Scientist: The target is a TetR family transcriptional regulator from Butyrivibrio, with this sequence: MKNIEKNNEEKILDATLRVIESHTISGTRISLIAKEADMLQSNVLYYYKTKEEILVAMQKRILDIFPKLREELRDNTEDTLESALEVFSKNEENLLKNFPEYNHAEMDFWVQSRTDEDTRTRFSQSYDLWRQEIRDVLVKYVPDLPDNLKEILPAQYVSMLEGFTIQYLIDENKIDMTEYFALSRQLILNMVKPYIK

The starting binder is this nanobody: ELQLVESGGGLVQAGGSLTVSCAASGFTLDNYAMHWSRQAPGKERELVATIYKKGLTLYADTVKGRFTISRDNAKNTLYLQMNSLKPEDTAMYYCARSRLMRKENDYWGQGTQVTVSG

Predicted complex (target, then binder):
């Protein structure tokens, strides 16, 4: 069987995430990544010729983790709108609680998107996917939902999740995460309730 | 009867490698999220790695790139391959079963000691 162990590209990206978490993207250097990966700098450069190439690969990995974890969570939900909406809030809770480095790096890439079109495009596609997943849930359980709510409610739910994340990364434990996400879900449920038969 | 039994710990020199195992009985391991946690003397238990039902793996920042979580469904056994070990990795290592949506830990093993010298 080939390659049960992580390859060098994965080791480099794992190290990159840790370097970004402690130094931000602007403080990230190939020498720091190589040190963190316990590799010679020339070995890192064999796989990624520039810091920019590493950062592109890193953003793609970060953006891929969120939907992958949602799929894991979704496979174990009850068949109700509330449980389906909870997939998104539980996904955020799990990452914030156990793997916050993904959220830290995501914020750094968000800043880069102001001056880098490719970074911005990848984020736009990620937001499209996130909103579409929520829309699919709403349409499944509330097929009579008006078109304007189909467009706006997913975006509002994303905003509530992301807005909490931003606050949490600054000031952990000031707002009860479980209560915040429960109320966020309740707001969406209340808004769609008139359209459930 | 549900049981999780860790094994394979021991003394290893810094820079070395070690694999610890967790044999599960009473349930099918690949129907659940499984993880390794560790507890060093005088410290709180910390999550090390998780493998989810569909195969997604996530690692604590301190072990990323050095540790690999895996499972063998035919043997109903969870593994943690630890490479480039550091003295800071010295701890009692526990496997655990998690319920994804409600409870994070509903069964734990008794642990296996990993000691990294030098």
């Amino acid at each position: 069987m080939k390659n049960i162990e992580k390859n060098n590209e994965e080791k480099i990206l794992d190290a990159t995430l840790r370097v970004i978490e402690s130094h931000t993207i602007s403080g990230t250097r190939i020498s720091l990544i190589a040190k963190e990966a316990d590799m010679l700098q020339s070995n890192v450069l064999y796989y990624y010729k520039t810091k920019e190439e590493i950062l592109v690969a890193m953003q793609k990995r970060i953006l891929d983790i969120f939907p992958k974890l949602r799929e894991e969570l979704r496979d174990n939900t009850e068949d109700t709108l509330e449980s389906a909406l909870e997939v998104f809030s539980k996904n955020e809770e799990n990452l914030l609680k156990n793997f916050p480095e993904y959220n830290h790096a995501e914020m750094d890439f968000w800043v880069q998107s102001r001056t880098d079109e490719d970074t911005r495009t990848r984020f736009s596609q990620s937001y499209d996917l996130w909103r579409q997943e929520i829309r699919d849930v709403l349409v499944k359980y509330v097929p009579d939902l008006p078109d304007n709510l189909k467009e706006i409610l997913p975006a509002q739910y994303v905003s509530m999740l992301e807005g909490f994340t931003i606050q949490y990364l600054i000031d952990e434990n000031k707002i009860d995460m479980t209560e915040y996400f429960a109320l966020s879900r309740q707001l969406i449920l209340n808004m769609v309730k008139p359209y459930i038969k | 009867e549900l049981q999780l039994v860790e094994s394979g710990g021991g003394l290893v020199q810094a820079g070395g490698s070690l694999t610890v195992s967790c044999a599960a009985s009473g349930f099918t391991l690949d129907n659940y999220a499984m993880h390794w946690s560790r507890q060093a003397p005088g410290k709180e238990r910390e999550l090390v790695a998780t493998i989810y039902k569909k195969g997604l793996t996530l690692y604590a920042d301190t072990v990323k790139g050095r540790f690999t979580i895996s499972r063998d469904n035919a043997k109903n056994t969870l593994y943690l391959q630890m490479n480039s070990l550091k003295p800071e990795d010295t701890a009692m290592y526990y496997c655990a079963r998690s319920r994804l949506m409600r409870k994070e830990n509903d069964y734990w093993g008794q642990g296996t000691q990993v000691t990294v010298s030098g």

Colleague: Every structure and outcome we discuss is a model's prediction, and none is an experimental measurement.

Scientist: Imagine the binder with asparagine in place of Lys54, in CDR2, numbering straight along the chain. How does its affinity compare?

Colleague: Its predicted affinity is far lower. Lys54 forms a salt bridge with target Asp75, and both rests against target Glu72 and makes a backbone hydrogen bond to it. The variant has no reliable pose, but a short, neutral side chain probably serves this acidic patch poorly. The starting design remains the parent, the best so far, on which the next round builds.

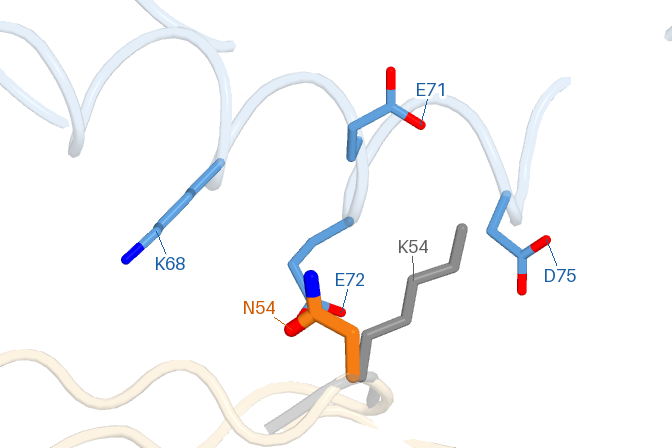
Asparagine (orange) in place of Lys54 (gray), laid onto the parent's pose, with target Lys68, Glu71, Glu72 and Asp75 in blue. Dashes in these pictures mark polar contacts in a single prediction; only those that persist from model to model count as bonds in the text.

Scientist: Is it true that arginine in place of Lys54 binds more poorly than the parent?

Colleague: No, it is predicted to bind more strongly, and becomes the parent. Arg54 keeps the lysine's contacts and also lies against target Glu71, which suggests that a broader positive group covers the acidic patch better. Elsewhere, binder Arg102 gains a salt bridge to target Glu78, while binder Lys53 loses one to target Asp75.

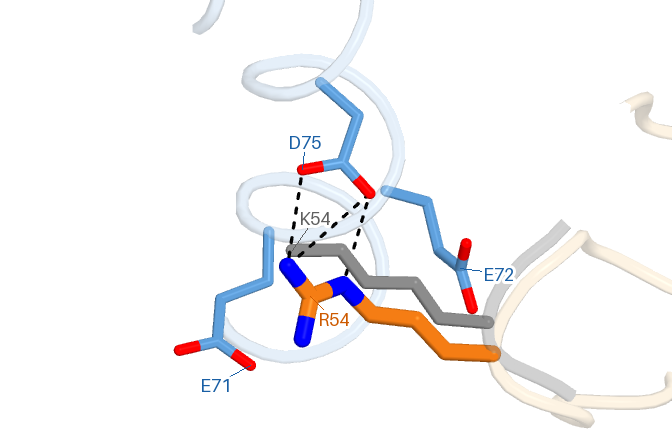
Arginine in place of Lys54, with target Glu71, Glu72 and Asp75.

Scientist: Could glycine in place of Leu100, in CDR3, weaken the interaction?

Colleague: Yes, weaker binding is predicted, so the parent stays. Leu100 sits against target Leu73, whereas glycine only grazes that residue and target Asp75. Some nearby packing is gained, but binder Arg102 loses its bridge to target Glu78. The missing hydrophobic contact is the likely cost.

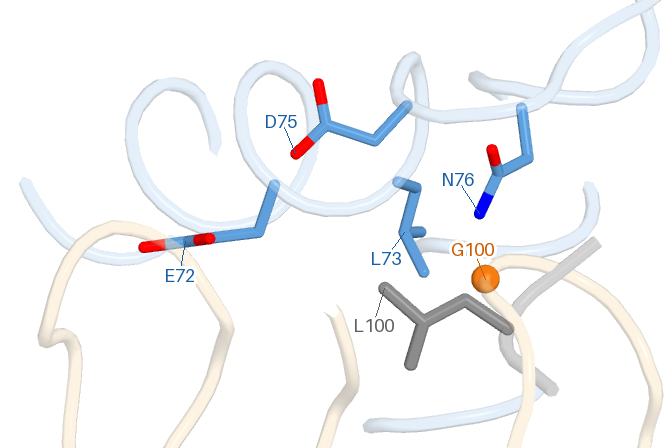
Glycine in place of Leu100, with target Glu72, Leu73, Asp75 and Asn76.

Scientist: Picture the parent with isoleucine in place of Thr57, in CDR2. What happens to affinity?

Colleague: It is predicted to rise, and Ile57 is carried forward. Neither residue holds a steady contact with the target. Binder Leu100 picks up target Asn76 and the bridge from binder Arg102 to target Glu78 goes, but these shifts don't clearly explain the gain.

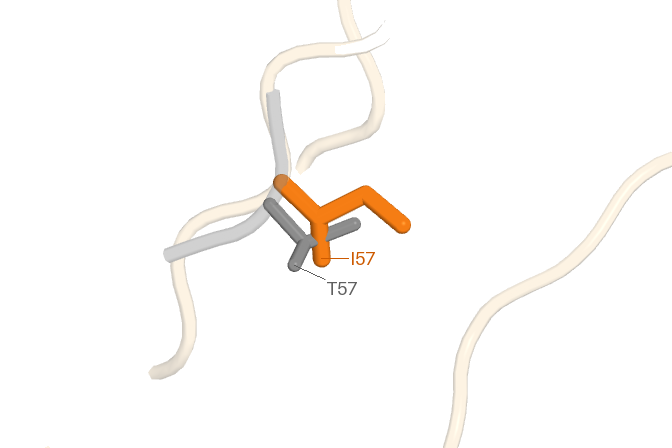
Isoleucine in place of Thr57, with no target residue near enough to draw.

Scientist: Is glycine in place of Asp30, in CDR1, worse for binding?

Colleague: No, predicted binding is comparable, and the parent keeps Asp30. Neither residue engages the target consistently, which may be why removing the charge matters little.

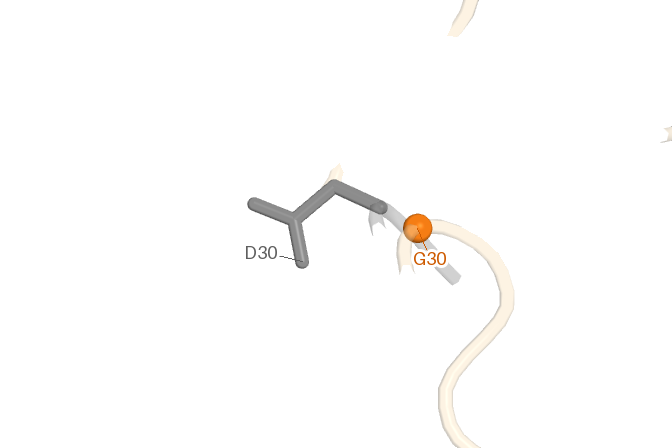
Glycine in place of Asp30, with no target residue close by.

Scientist: Might proline in place of Lys103, in CDR3, weaken the interaction?

Colleague: Unlikely; it is expected to strengthen it, and this is the new parent. Lys103 has no lasting target contact, and proline just brushes target Lys90. Next door, binder Arg102 gains a salt bridge to target Glu86, though it also nears the like charge of Lys90, and two packing partners are lost elsewhere. Proline restricts the backbone, so it may steady a useful loop shape.

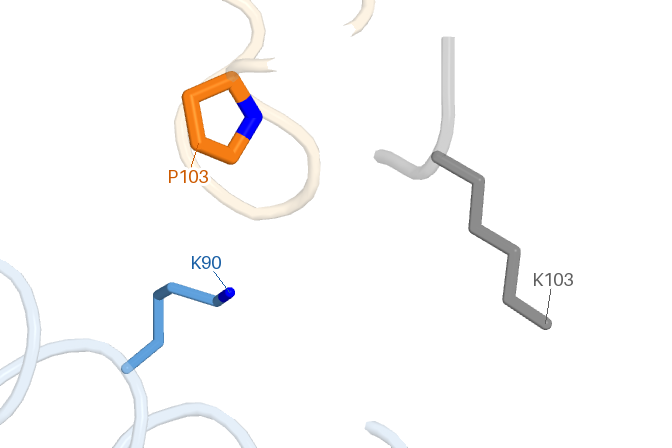
Proline in place of Lys103 near target Lys90, with the old binder laid onto the new pose.

Scientist: Suppose the only replacement is aspartate in place of Arg99, in CDR3. How does affinity compare?

Colleague: It is computed to be far lower, so the parent stands. Arg99 has no steady target contact and the variant cannot be placed with confidence, so contacts don't explain this. Reversing the charge might disturb the loop in this sequence context.

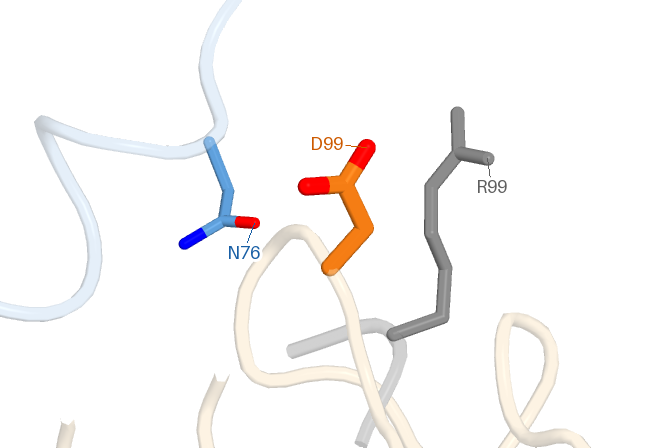
Aspartate in place of Arg99, laid onto the parent's pose, with target Asn76.

Scientist: Does the variant with alanine in place of Thr28, in CDR1, bind more poorly?

Colleague: No, modelled binding is about the same, and Thr28 stays. Neither residue settles against the target. Binder Leu58 loses touch with target Ile65, and binder Lys64 loses a backbone hydrogen bond to target Arg18, apparently at little cost.

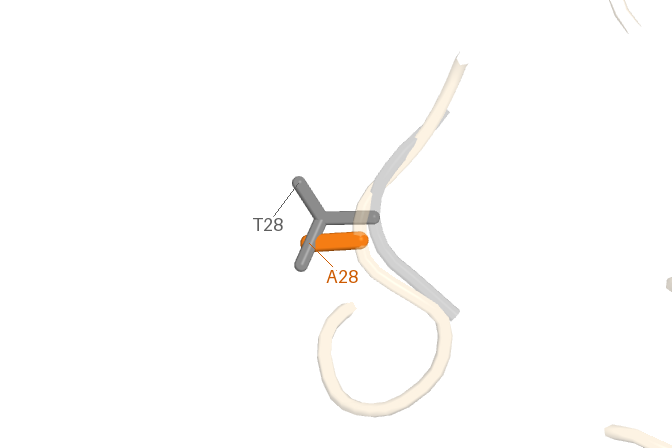
Alanine in place of Thr28, with no target residue in range.

Scientist: Could aspartate in place of Leu100 weaken binding?

Colleague: Yes, a large loss is predicted, and the parent keeps its leucine. Leu100 lies against target Glu72 and Leu73, while the variant finds no dependable pose. A carboxylate would plausibly be repelled by the glutamate and make a poor partner for the leucine.

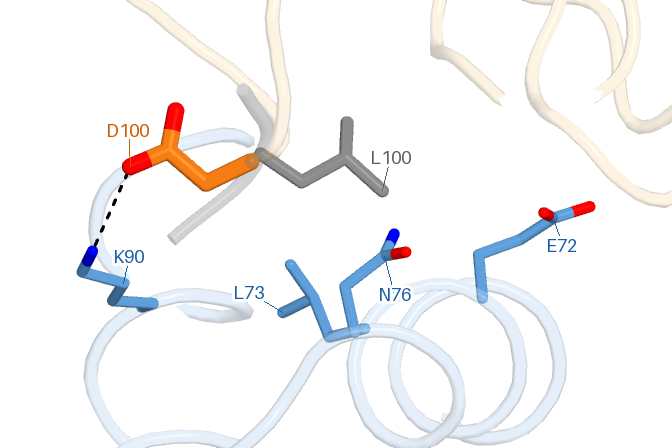
Aspartate in place of Leu100, with target Glu72, Leu73, Asn76 and Lys90.

Scientist: Imagine two CDR3 replacements together, asparagine in place of Arg102 and lysine in place of Asn105. Where does affinity land?

Colleague: It is predicted to be roughly unchanged, and neither is kept. Arg102 pairs with target Glu86 but sits near the positive target Lys90, so removing it may cancel an attraction and a repulsion together. Asn102 makes no steady target contact, nor does either residue at binder position 105.

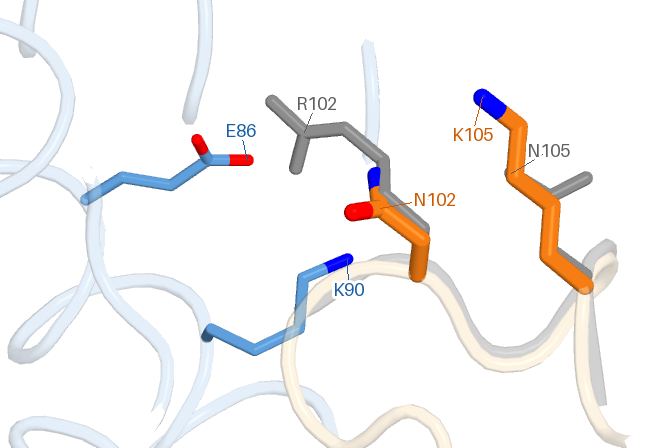
Asparagine in place of Arg102 and lysine in place of Asn105, with target Glu86 and Lys90.

Scientist: Is it true that aspartate in place of Leu58, in CDR2, gives poorer binding?

Colleague: Yes, predicted binding is far poorer, so Leu58 stays. It nestles against target Ile65, Phe99 and Tyr102, and the variant has no trustworthy pose. Burying a charge against those hydrophobic and aromatic side chains would probably strip away its water with little compensation.

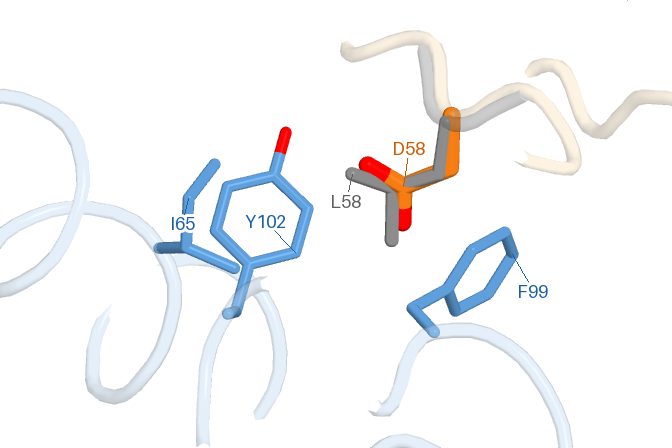
Aspartate in place of Leu58, laid onto the parent's pose, with target Ile65, Phe99 and Tyr102.

Scientist: Might threonine in place of Met101, in CDR3, weaken the interaction?

Colleague: Yes, it is expected to weaken it greatly, and the parent is unchanged. Met101 reaches among target Leu73, Asn76, Thr77, Glu86, Val87 and Lys90, of which threonine retains only Lys90. A short, branched side chain seems unable to fill the space that flexible methionine occupies, and extra packing by binder Leu56 and Leu100 doesn't make up for it.

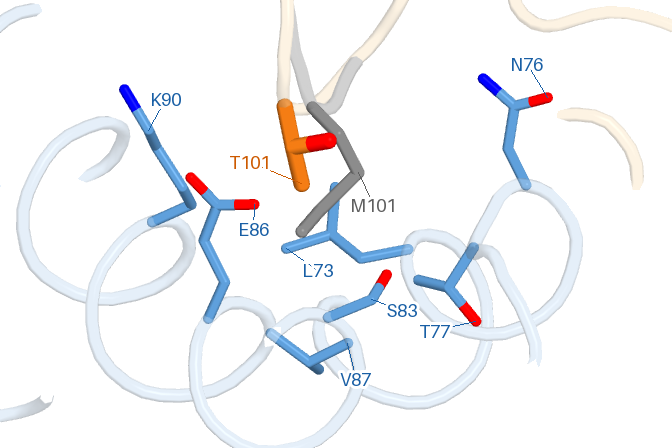
Threonine in place of Met101, with target Leu73, Asn76, Thr77, Ser83, Glu86, Val87 and Lys90.

Scientist: Take the parent with tryptophan in place of Leu58. How does its affinity compare?

Colleague: Its computed affinity is far lower, so it is set aside. No convincing pose emerges to replace the leucine's fit against target Ile65, Phe99 and Tyr102. Hydrophobicity alone appears insufficient here, and the indole ring may be too bulky.

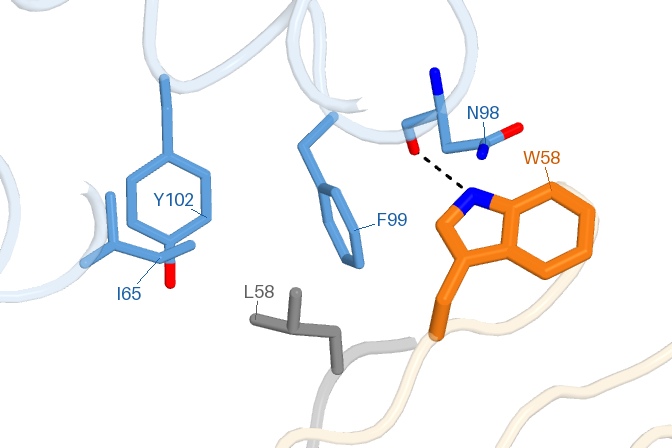
Tryptophan in place of Leu58, with target Ile65, Asn98, Phe99 and Tyr102.

Scientist: With tyrosine in place of Arg54 and isoleucine in place of Met101, is binding poorer than the parent's?

Colleague: Yes, far poorer in the prediction, and neither is kept. Tyrosine cannot reproduce the salt bridges from Arg54 to target Glu71 and Asp75, and isoleucine may not match the reach of Met101 toward target Thr77 and Val87. The pose is uncertain, and the loss cannot be assigned to either replacement alone.

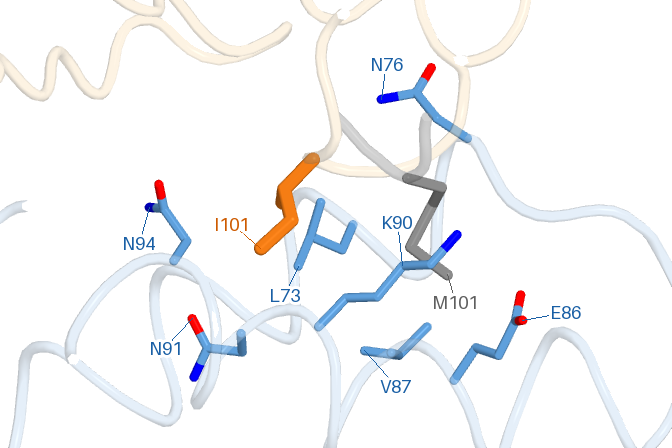
Isoleucine in place of Met101, with target Leu73, Asn76, Glu86, Val87, Lys90, Asn91 and Asn94.

Scientist: Could alanine in place of Ser98, together with aspartate in place of Arg99, weaken binding?

Colleague: Unlikely; the pair is predicted to strengthen it, and both enter the parent. Neither CDR3 position contacts the target steadily, before or after. Binder Leu58 trades target Ile65 for Leu69, binder Tyr52 loses a hydrogen bond to target Asn94, and binder Leu56 leaves target Lys68, none of which obviously explains the gain. Asp99 alone fares far worse on the same parent, so Ala98 seems to change how the loop accommodates it. Ala98 alone is untested.

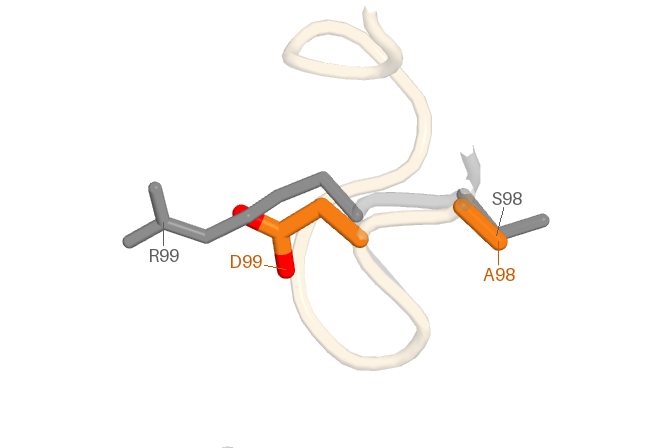
Alanine in place of Ser98 and aspartate in place of Arg99, with no target residue near enough to draw.

Scientist: Imagine tryptophan in place of Leu58 on this new parent. What happens to affinity?

Colleague: It is predicted to fall, so leucine stays. Leu58 now rests on target Leu69, Phe99 and Tyr102. Tryptophan instead lies against target Asn98 and Phe99, hydrogen bonding to the Asn98 backbone. The pose shifts, and binder Leu47 loses its hold on those same residues, suggesting that the large ring makes its contacts at the expense of existing packing.

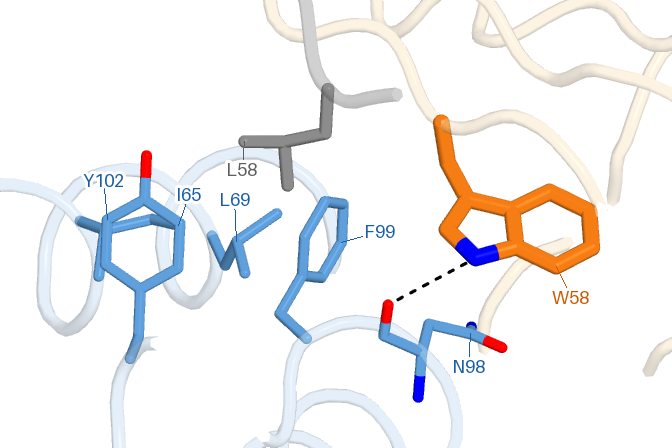
Tryptophan in place of Leu58, with target Ile65, Leu69, Asn98, Phe99 and Tyr102.

Scientist: Is aspartate in place of Gly55, in CDR2, worse for binding?

Colleague: No, computed binding is comparable, and the parent keeps Gly55. Glycine only skims target Glu72, and aspartate makes no persistent contact, so its charge presumably stays clear of the acidic patch.

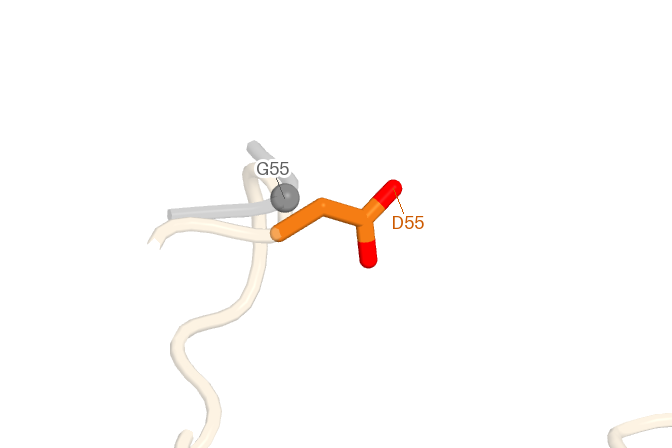
Aspartate in place of Gly55, with no target residue close by.

Scientist: Could glutamine in place of Leu100, with tryptophan in place of Pro103, weaken the interaction?

Colleague: Yes, much weaker binding is predicted, and both are dropped. Gln100 still meets target Leu73 and hydrogen bonds to the backbone of target Glu72. Where proline only brushes target Lys90, Trp103 lies against target Asn94 and Asn98, hydrogen bonding to the former. However, salt bridges from binder Lys53 to target Asp75 and from binder Arg54 to target Glu72 disappear. The new contacts apparently don't offset what is lost, though neither replacement can be singled out.

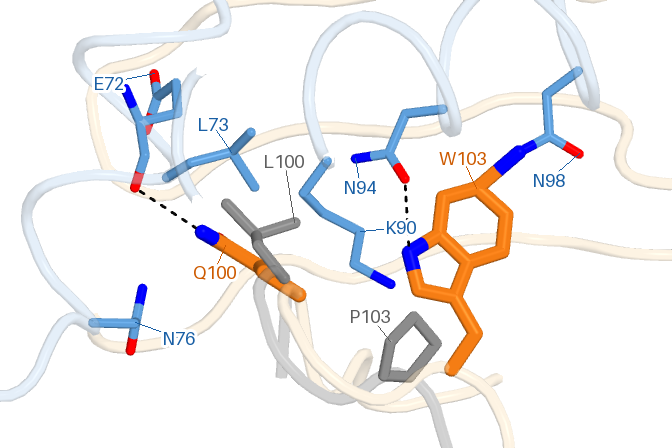
Glutamine in place of Leu100 and tryptophan in place of Pro103, with target Glu72, Leu73, Asn76, Lys90, Asn94 and Asn98.

Scientist: Which design is best overall?

Colleague: The one carrying Arg54, Ile57, Ala98, Asp99 and Pro103. It is predicted to bind far better than the start, with a confidently modelled interface. Its sequence is: ELQLVESGGGLVQAGGSLTVSCAASGFTLDNYAMHWSRQAPGKERELVATIYKRGLILYADTVKGRFTISRDNAKNTLYLQMNSLKPEDTAMYYCARADLMRPENDYWGQGTQVTVSG

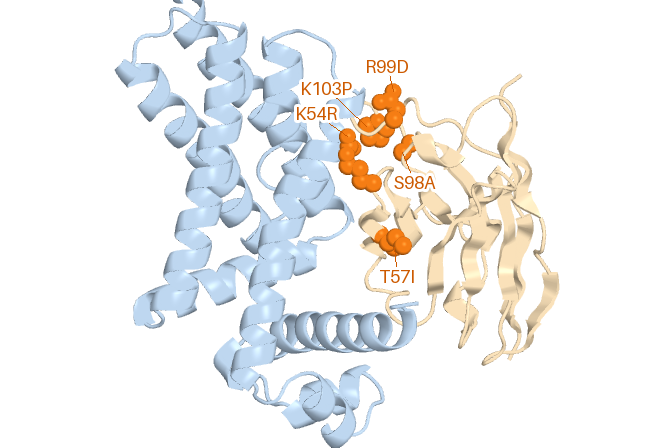
The whole final complex, with the target pale blue, the binder pale orange and side chains that differ from the start as orange spheres.

Scientist: What does this target want from a binder?

Colleague: The predictions favor positive side chains facing target Glu71, Glu72 and Asp75, supplied by binder Lys53 and Arg54, with arginine preferred to lysine at 54. They also favor hydrophobic side chains of fitting size: binder Leu58 against target Leu69, Phe99 and Tyr102, binder Leu100 against target Leu73, and the long binder Met101 reaching toward target Val87. Binder Leu47, Tyr52 and Leu56 add packing, and binder Lys64 pairs with target Glu101, though none of these is varied.

Away from the main contacts, the predictions favor Ile57, Pro103, and Ala98 with Asp99 as a pair, while the replacements tried at binder positions 28, 30, 55, 102 and 105 matter little. They argue against neutral asparagine at 54, aspartate at 58 or 100, a bulky ring at 58, smaller side chains at 100 or 101, and Asp99 without Ala98.